# Mutating a nanobody against a putative pyridoxamine 5'-phosphate oxidase domain protein

The starting design is a 120-residue nanobody (VHH) set against a helix, strand and loop surface of a pyridoxamine 5'-phosphate oxidase putative domain-containing protein from the Telluria group. All structures and binding outcomes here come from a prediction model, not from measurement.

Target: MSAPTLDPGQIAFMRSGVSISVASCDRNGMPQLVRAIGCRVSDDGRRVTVFVPEKKSQAVQRDIFATGAIAVAFTQPSTHRTMQLKSRDARVSALQPDDVQLVEAYRDAFVAEVGAIGFREAMVRTLLSCLPEELVALSFCPSEAYSQTPGPNAGKKLEAGE

Starting nanobody: QVQLQESGGGLVQPGGSLRLSCAASGSISNILNMGWYRQTPGNQRELVATIFSGGFTYYADSLKGRFTISRENAENTVYLQMNSLKPEDTAIYYCKYRGYTDEGVITHYWGQGTQVTVSS

The two are predicted to dock like this:
Amino acid sequence: MSAPTLDPGQIAFMRSGVSISVASCDRNGMPQLVRAIGCRVSDDGRRVTVFVPEKKSQAVQRDIFATGAIAVAFTQPSTHRTMQLKSRDARVSALQPDDVQLVEAYRDAFVAEVGAIGFREAMVRTLLSCLPEELVALSFCPSEAYSQTPGPNAGKKLEAGE
Amino acid sequence: QVQLQESGGGLVQPGGSLRLSCAASGSISNILNMGWYRQTPGNQRELVATIFSGGFTYYADSLKGRFTISRENAENTVYLQMNSLKPEDTAIYYCKYRGYTDEGVITHYWGQGTQVTVSS
Repeated sequence: MSAPTLDPGQIAFMRSGVSISVASCDRNGMPQLVRAIGCRVSDDGRRVTVFVPEKKSQAVQRDIFATGAIAVAFTQPSTHRTMQLKSRDARVSALQPDDVQLVEAYRDAFVAEVGAIGFREAMVRTLLSCLPEELVALSFCPSEAYSQTPGPNAGKKLEAGE
Repeated sequence: QVQLQESGGGLVQPGGSLRLSCAASGSISNILNMGWYRQTPGNQRELVATIFSGGFTYYADSLKGRFTISRENAENTVYLQMNSLKPEDTAIYYCKYRGYTDEGVITHYWGQGTQVTVSS
């Protein structure tokens, strides 16, 4: 069984001004959710890191410690194009030197994306606010990837090389 | 538990320099970042500088490059070099440690604070 490898187009989508939702569950299957404020993908396309604000993510962090289970949905607000990644090996990881800049670039991209559909920049920047010293990195290697773009192919599992 | 020992505060004239140090001890295997905050009476603690476990540094915008944070990796000690001190830098300076426990919970530890007074 091979894990999916993310291609450059998928990585570009994940790093664009998409909405990023992180879901976890505890050992009883009880879910938790938090909004992420950016992501990083390793050069080989196999490891994904998402950034969440510490204060809003404590329940997700506890779930990840207990189960390692994570699901992350990337949704383009203008088109509803969606990509979902899942794994059971998630953990809290250290920030890397460029991560603060990646988060700022993500904020700028999301402001631009939702500004075109009428959302005010100040409201969006408040939604995405997080002091750099309060960022939390959650890292995982996706074991499953799905496309959920509305239409006849909604919900199809993505295979390696798609 | 993590314990923080600060030192290096004191009285200095405007334009002078001080070097603060903060040594961490105890259960320090899971560090995320260490840094310095400062506080004046009646105000919230404000970030001065932080250094992340990977070596990346971050500074509050208002410091105009007068302060430098650094770390002695082998000793779990961080330093704040403060140059060109001004009366408005007068505050209690606190070391802060951010790490996570063996149970995976992010925790924060604070030092007792060291007074820095800049007065002519």

Numbering runs sequentially along each chain, without an antibody scheme.

In CDR3, R98 forms a salt bridge with target E54, hydrogen bonds to the backbone of target E133 and L135, and rests against E134. Binder H108 also hydrogen bonds to E54, while I106 lies against target E54, Q61 and V136. Binder Y100 and E103 touch target V92 and F65, respectively.

In CDR2, F52 covers target L95 and E133, F56 meets P97 and V100, and Y58 sits on P132. Framework residues Y37 and L47 also reach target E133. Mutations are always in the binder, and each trial builds on the running best.

## Trial 1: D102K/I106E

This CDR3 pair is predicted to diminish binding sharply, leaving no reliable pose. Binder D102 only grazes target F65, whereas I106 lies against E54, Q61 and V136. A glutamate beside target E54 could be repelled, though the two mutations cannot be judged separately. The start remains the running best.

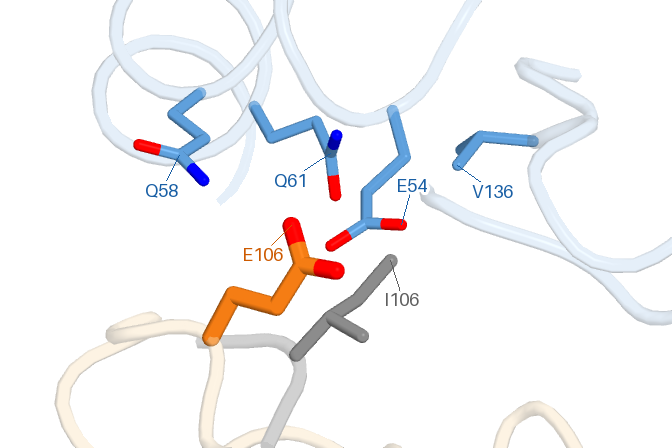
I106E near target E54, Q58, Q61 and V136, with the old side chain gray, the new one orange and target residues blue. Each close-up shows one of several predicted models, with close polar atoms joined by dashes; only those that persist from model to model count as bonds in the text.

## Trial 2: T50S/R98N

Affinity is expected to be greatly reduced, and the model cannot place the binder with confidence. T50 in CDR2 hardly reaches target E133. Losing R98 is the likelier cause, since asparagine lacks the charge and length to bridge target E54 and the backbone of E133 and L135. Neither mutation is kept.

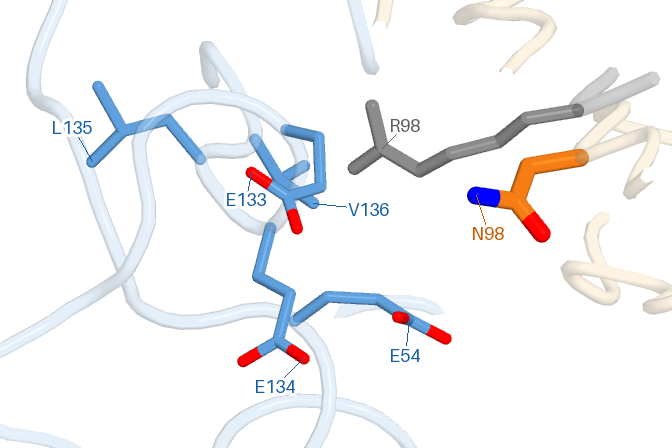
R98N with target E54, E133, E134, L135 and V136.

## Trial 3: D102V/H108Q

These mutations are predicted to diminish binding severely, again without a dependable pose. Valine replaces a CDR3 aspartate at the fringe of target F65, and glutamine replaces the histidine bonded to target E54. Glutamine can also donate hydrogen bonds, so the old contacts do not readily explain the drop. The start stands.

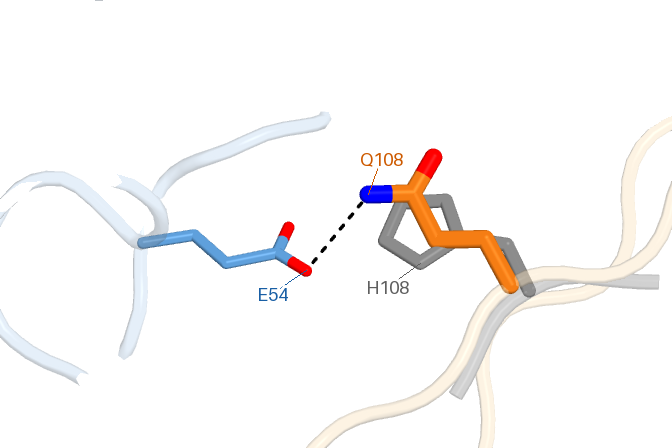
H108Q beside target E54.

## Trial 4: Y100Q

Y100Q is predicted to boost binding. Both side chains touch target V92, and the gains appear elsewhere: binder L32 reaches V92, V105 meets target R62, and the I106 backbone hydrogen bonds to target Q61. A slimmer, flexible residue may let the loops settle closer. This becomes the running best.

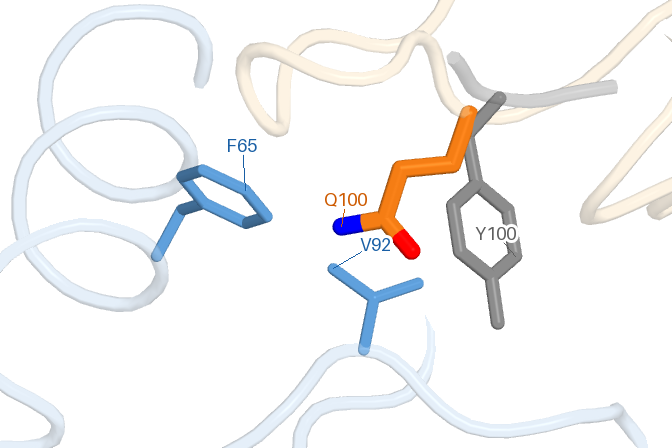
Y100Q with target F65 and V92.

## Trial 5: Y58E

Predicted binding is essentially unchanged. The CDR2 tyrosine rests on target P132, while glutamate finds no lasting partner, and binder R98 loses its packing against target E134. The ring on P132 therefore seems dispensable. The mutation is not kept.

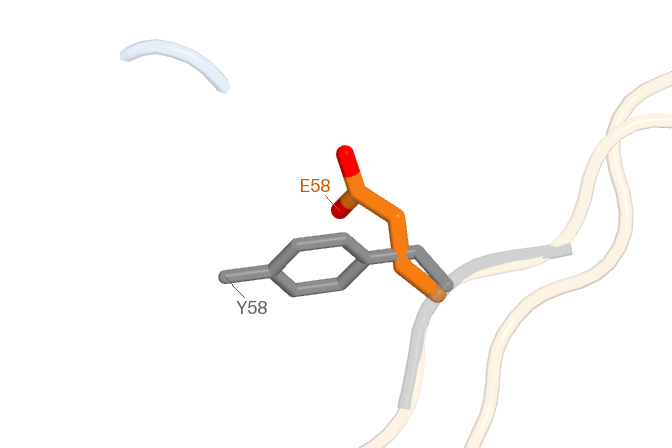
Y58E, with the old binder laid onto the new pose and no target residue close enough to draw.

## Trial 6: H108R

H108R is expected to reduce affinity. Arginine turns the hydrogen bond with target E54 into a salt bridge, and binder N33, Y37 and L47 gain contacts at target E133. However, the L32, V105 and I106 contacts gained in trial 4 all disappear, which may outweigh the new charge pair in this background. Y100Q stays the running best.

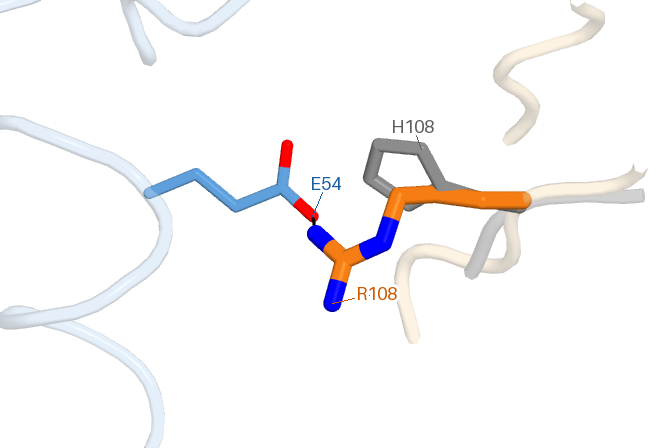
H108R beside target E54.

## Trial 7: E103N/G104Y

Together, these are predicted to diminish binding. Both CDR3 positions go from brushing target F65 to packing against it, and contacts grow around target P132 and E133. Yet the three contacts from trial 4 vanish again, suggesting that the loop shifts at a net cost. The pair is dropped.

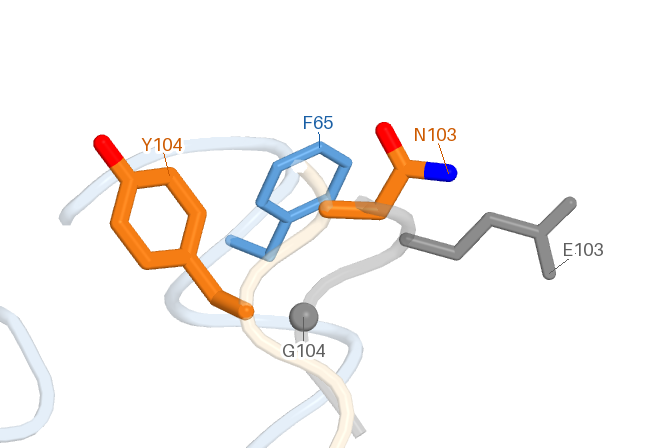
G104Y and E103N with target F65.

## Trial 8: R98E

This charge reversal is expected to reduce affinity drastically, and no trustworthy pose emerges. In the running best, R98 pairs with target E54 and donates hydrogen bonds to the backbone of E133, E134 and L135. Glutamate cannot donate those bonds and brings negative charge to an acidic patch. This single mutation supports the suspicion from trial 2, and R98 stays.

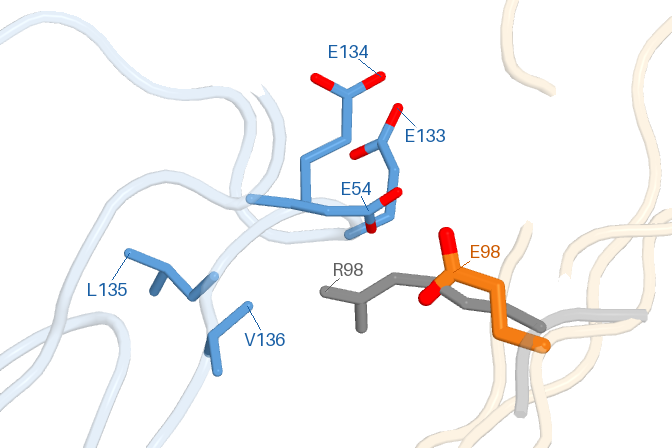
R98E laid onto the earlier design's pose, with target E54, E133, E134, L135 and V136.

## Trial 9: I106S

I106S leaves expected affinity about level. Serine gives up contact with target V136 but hydrogen bonds to E54 and Q61, keeping the backbone bond to Q61. Elsewhere, contacts grow at target E133 while binder L32 leaves V92. The polar gains may offset the lost packing, and I106 is retained.

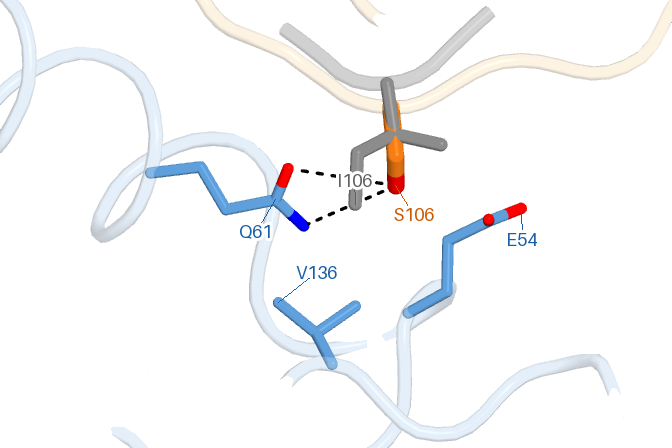
I106S with target E54, Q61 and V136.

## Trial 10: L32Y

This CDR1 mutation is predicted to boost binding substantially. Leucine touches only target V92. Tyrosine spreads across V92, S93, L95 and V136 and hydrogen bonds to the backbone of S93 and A137. It plausibly suits this spot by offering both a broad ring for nonpolar side chains and a hydroxyl for exposed backbone.

Binder E103 also gains a salt bridge with target R62, while Q100 leaves V92 and packing at target E54 loosens. L32Y/Y100Q is the new running best.

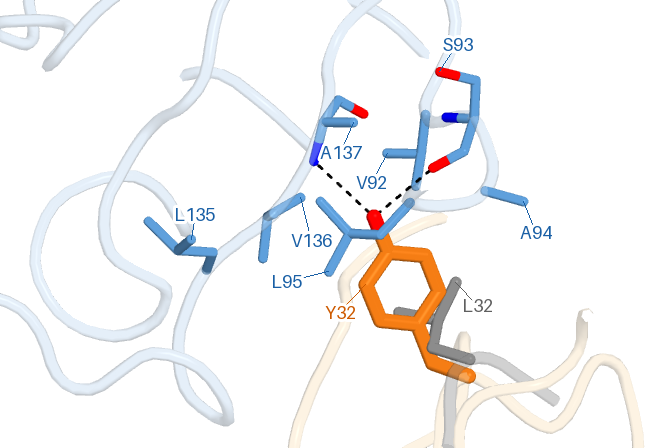
L32Y with target V92, S93, A94, L95, L135, V136 and A137.

## Trial 11: I106V

The predicted effect on binding is negligible. Valine keeps target V136 and the backbone bond to Q61, but no longer packs against Q61 or V92. Binder Q100 returns to V92, perhaps compensating for the shorter side chain. The running best is unchanged.

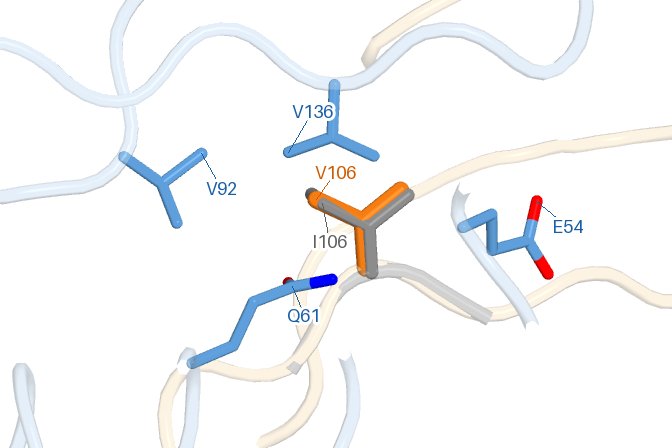
I106V with target E54, Q61, V92 and V136.

## Trial 12: Y32S

Y32S is expected to reduce affinity. Serine holds none of tyrosine's target contacts, and the binder's E103 salt bridge and H108 hydrogen bond also go. New contacts, including binder I31 on target V92, do not make up for this. A hydroxyl apparently does little without the ring's reach and surface, so Y32 stays.

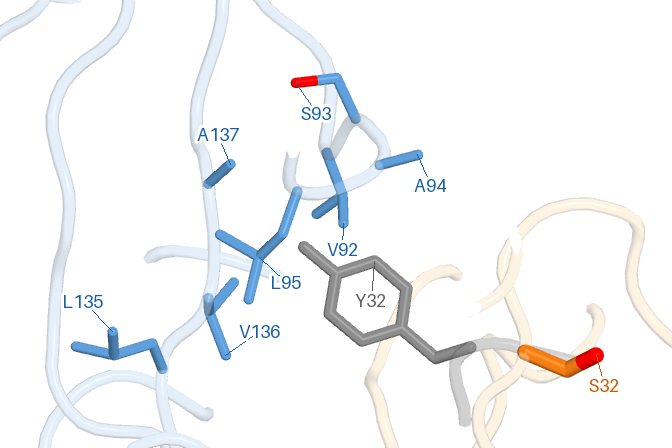
Y32S with target V92, S93, A94, L95, L135, V136 and A137.

## Trial 13: Y32F/Y58R

Predicted affinity holds roughly steady. Phenylalanine covers target V92, S93 and A94, but loses L95, V136 and both backbone hydrogen bonds. Binder R58 leaves target V100, keeps P132 and forms a salt bridge with E133, from which framework Y37 and L47 withdraw. A loss at 32 could be cancelling a gain at 58, or both could be neutral. Neither is carried forward.

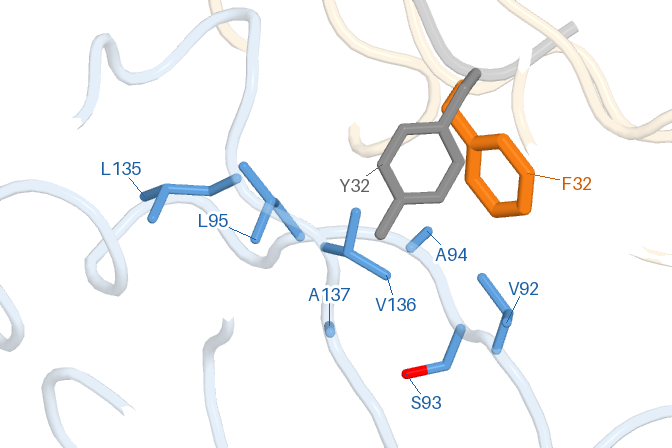
Y32F with target V92, S93, A94, L95, L135, V136 and A137.

## Trial 14: Y58R/H108R

This combination is expected to enhance affinity. Binder R58 again touches target P132 and pairs with E133, as Y37 loses its hold there. R108 replaces one hydrogen bond with salt bridges to target E54 and E134, although it comes near the like-charged K55.

Positive charge plausibly complements these three glutamates, but neither mutation can take sole credit. H108R alone was unfavorable in trial 6, before Y32 and R58 were present, so context probably matters. Both mutations join the running best.

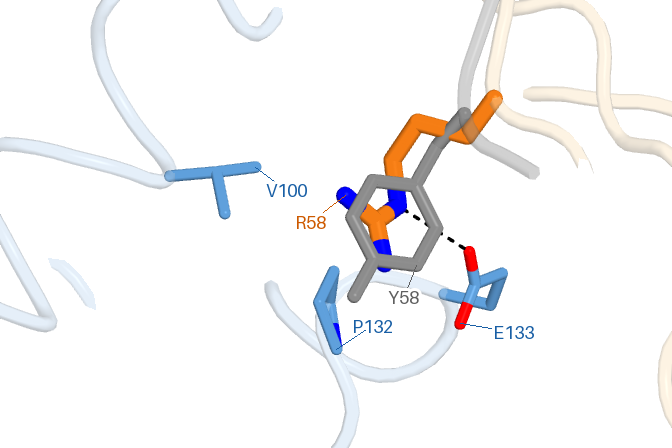
Y58R with target V100, P132 and E133.

## Trial 15: D102R

D102R makes no real difference to predicted binding. Aspartate and arginine alike only skim target F65, so charge appears to matter little at this CDR3 position. That hints that the partner mutations drove trials 1 and 3, though the background and substitutions differ. D102 is retained.

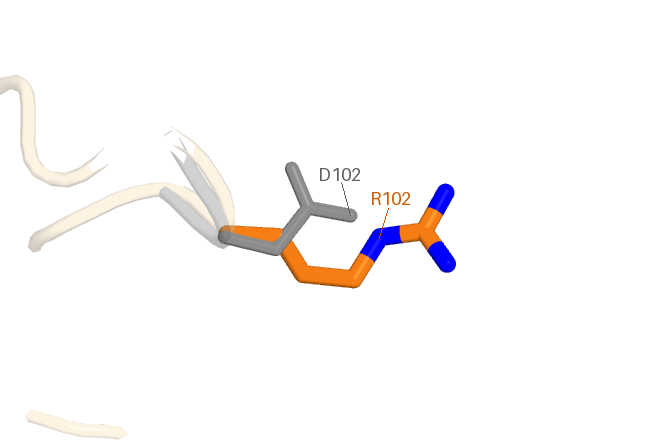
D102R, with no target residue near enough to draw.

## Trial 16: G104A

This one added methyl group is predicted to diminish binding markedly. Glycine lies just within reach of target Q61, F65 and V92, while alanine packs against F65. The contacts do not explain the loss. The loop may need glycine's backbone freedom, which would also fit trial 7, although the drop there was smaller despite a bulkier residue. G104 stays.

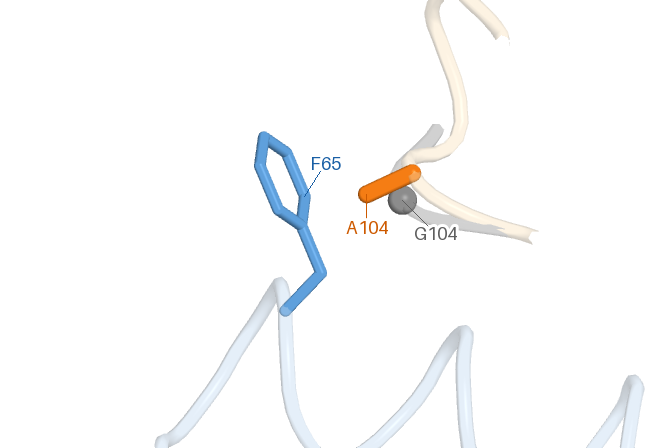
G104A beside target F65.

## Trial 17: V105W/I106F

The two aromatics are expected to reduce affinity considerably. Binder V105 fits against target Q58, Q61 and R62, but tryptophan keeps only R62. F106 adds packing on target E54 yet loses the backbone bond to Q61, and binder E103 loses its salt bridge with R62. Either ring, or both, may push CDR3 out of register with the helix. The pair is not kept.

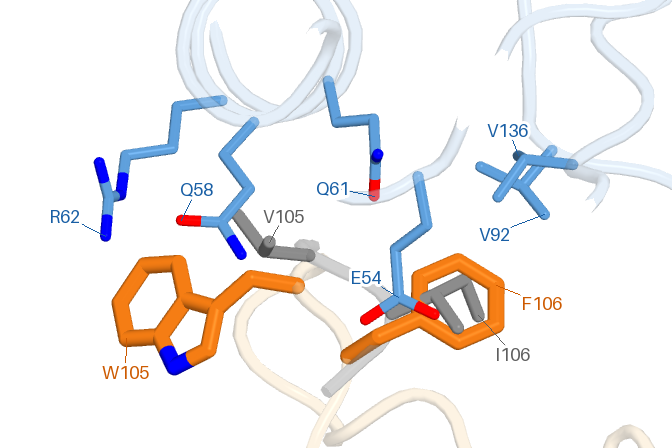
I106F and V105W with target E54, Q58, Q61, R62, V92 and V136.

## What this target wants from a binder

The best design overall comes from trial 14 and carries L32Y/Y58R/Y100Q/H108R. Its modelled interface is confident, and it is predicted to boost binding greatly over the start.

Final nanobody: QVQLQESGGGLVQPGGSLRLSCAASGSISNIYNMGWYRQTPGNQRELVATIFSGGFTRYADSLKGRFTISRENAENTVYLQMNSLKPEDTAIYYCKYRGQTDEGVITRYWGQGTQVTVSS

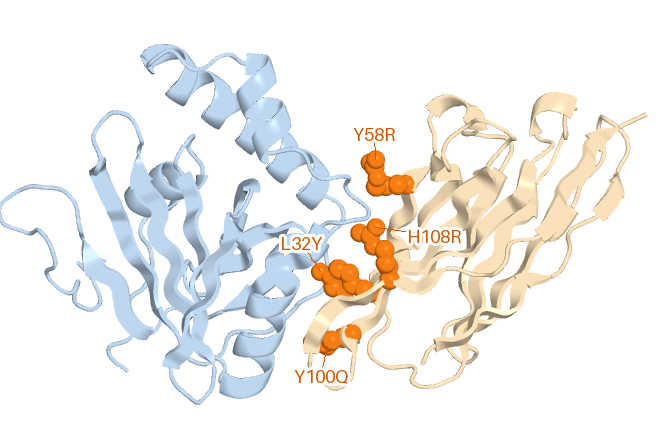
The whole final complex, with the target pale blue, the binder pale orange and side chains that differ from the start as orange spheres.

The predictions favor positive charge facing target E54, E133 and E134. Binder R98 is central, combining a salt bridge with backbone hydrogen bonds. Arginines at 58 and 108 help as a pair when Y32 is present.

They also favor tyrosine at 32, covering target V92, L95 and V136 while bonding to nearby backbone. Phenylalanine there holds level only in the company of R58. Binder F52 and F56 provide further aromatic cover around target L95 to P97, though neither is varied.

Within CDR3, the predictions prefer glutamine over tyrosine at 100, glycine at 104, and modest side chains along the target's Q58 to R62 helix. Position 106 accepts isoleucine, valine or serine, and 102 tolerates arginine. They argue against replacing R98, shrinking Y32, adding a side chain at 104 or placing large rings at both 105 and 106.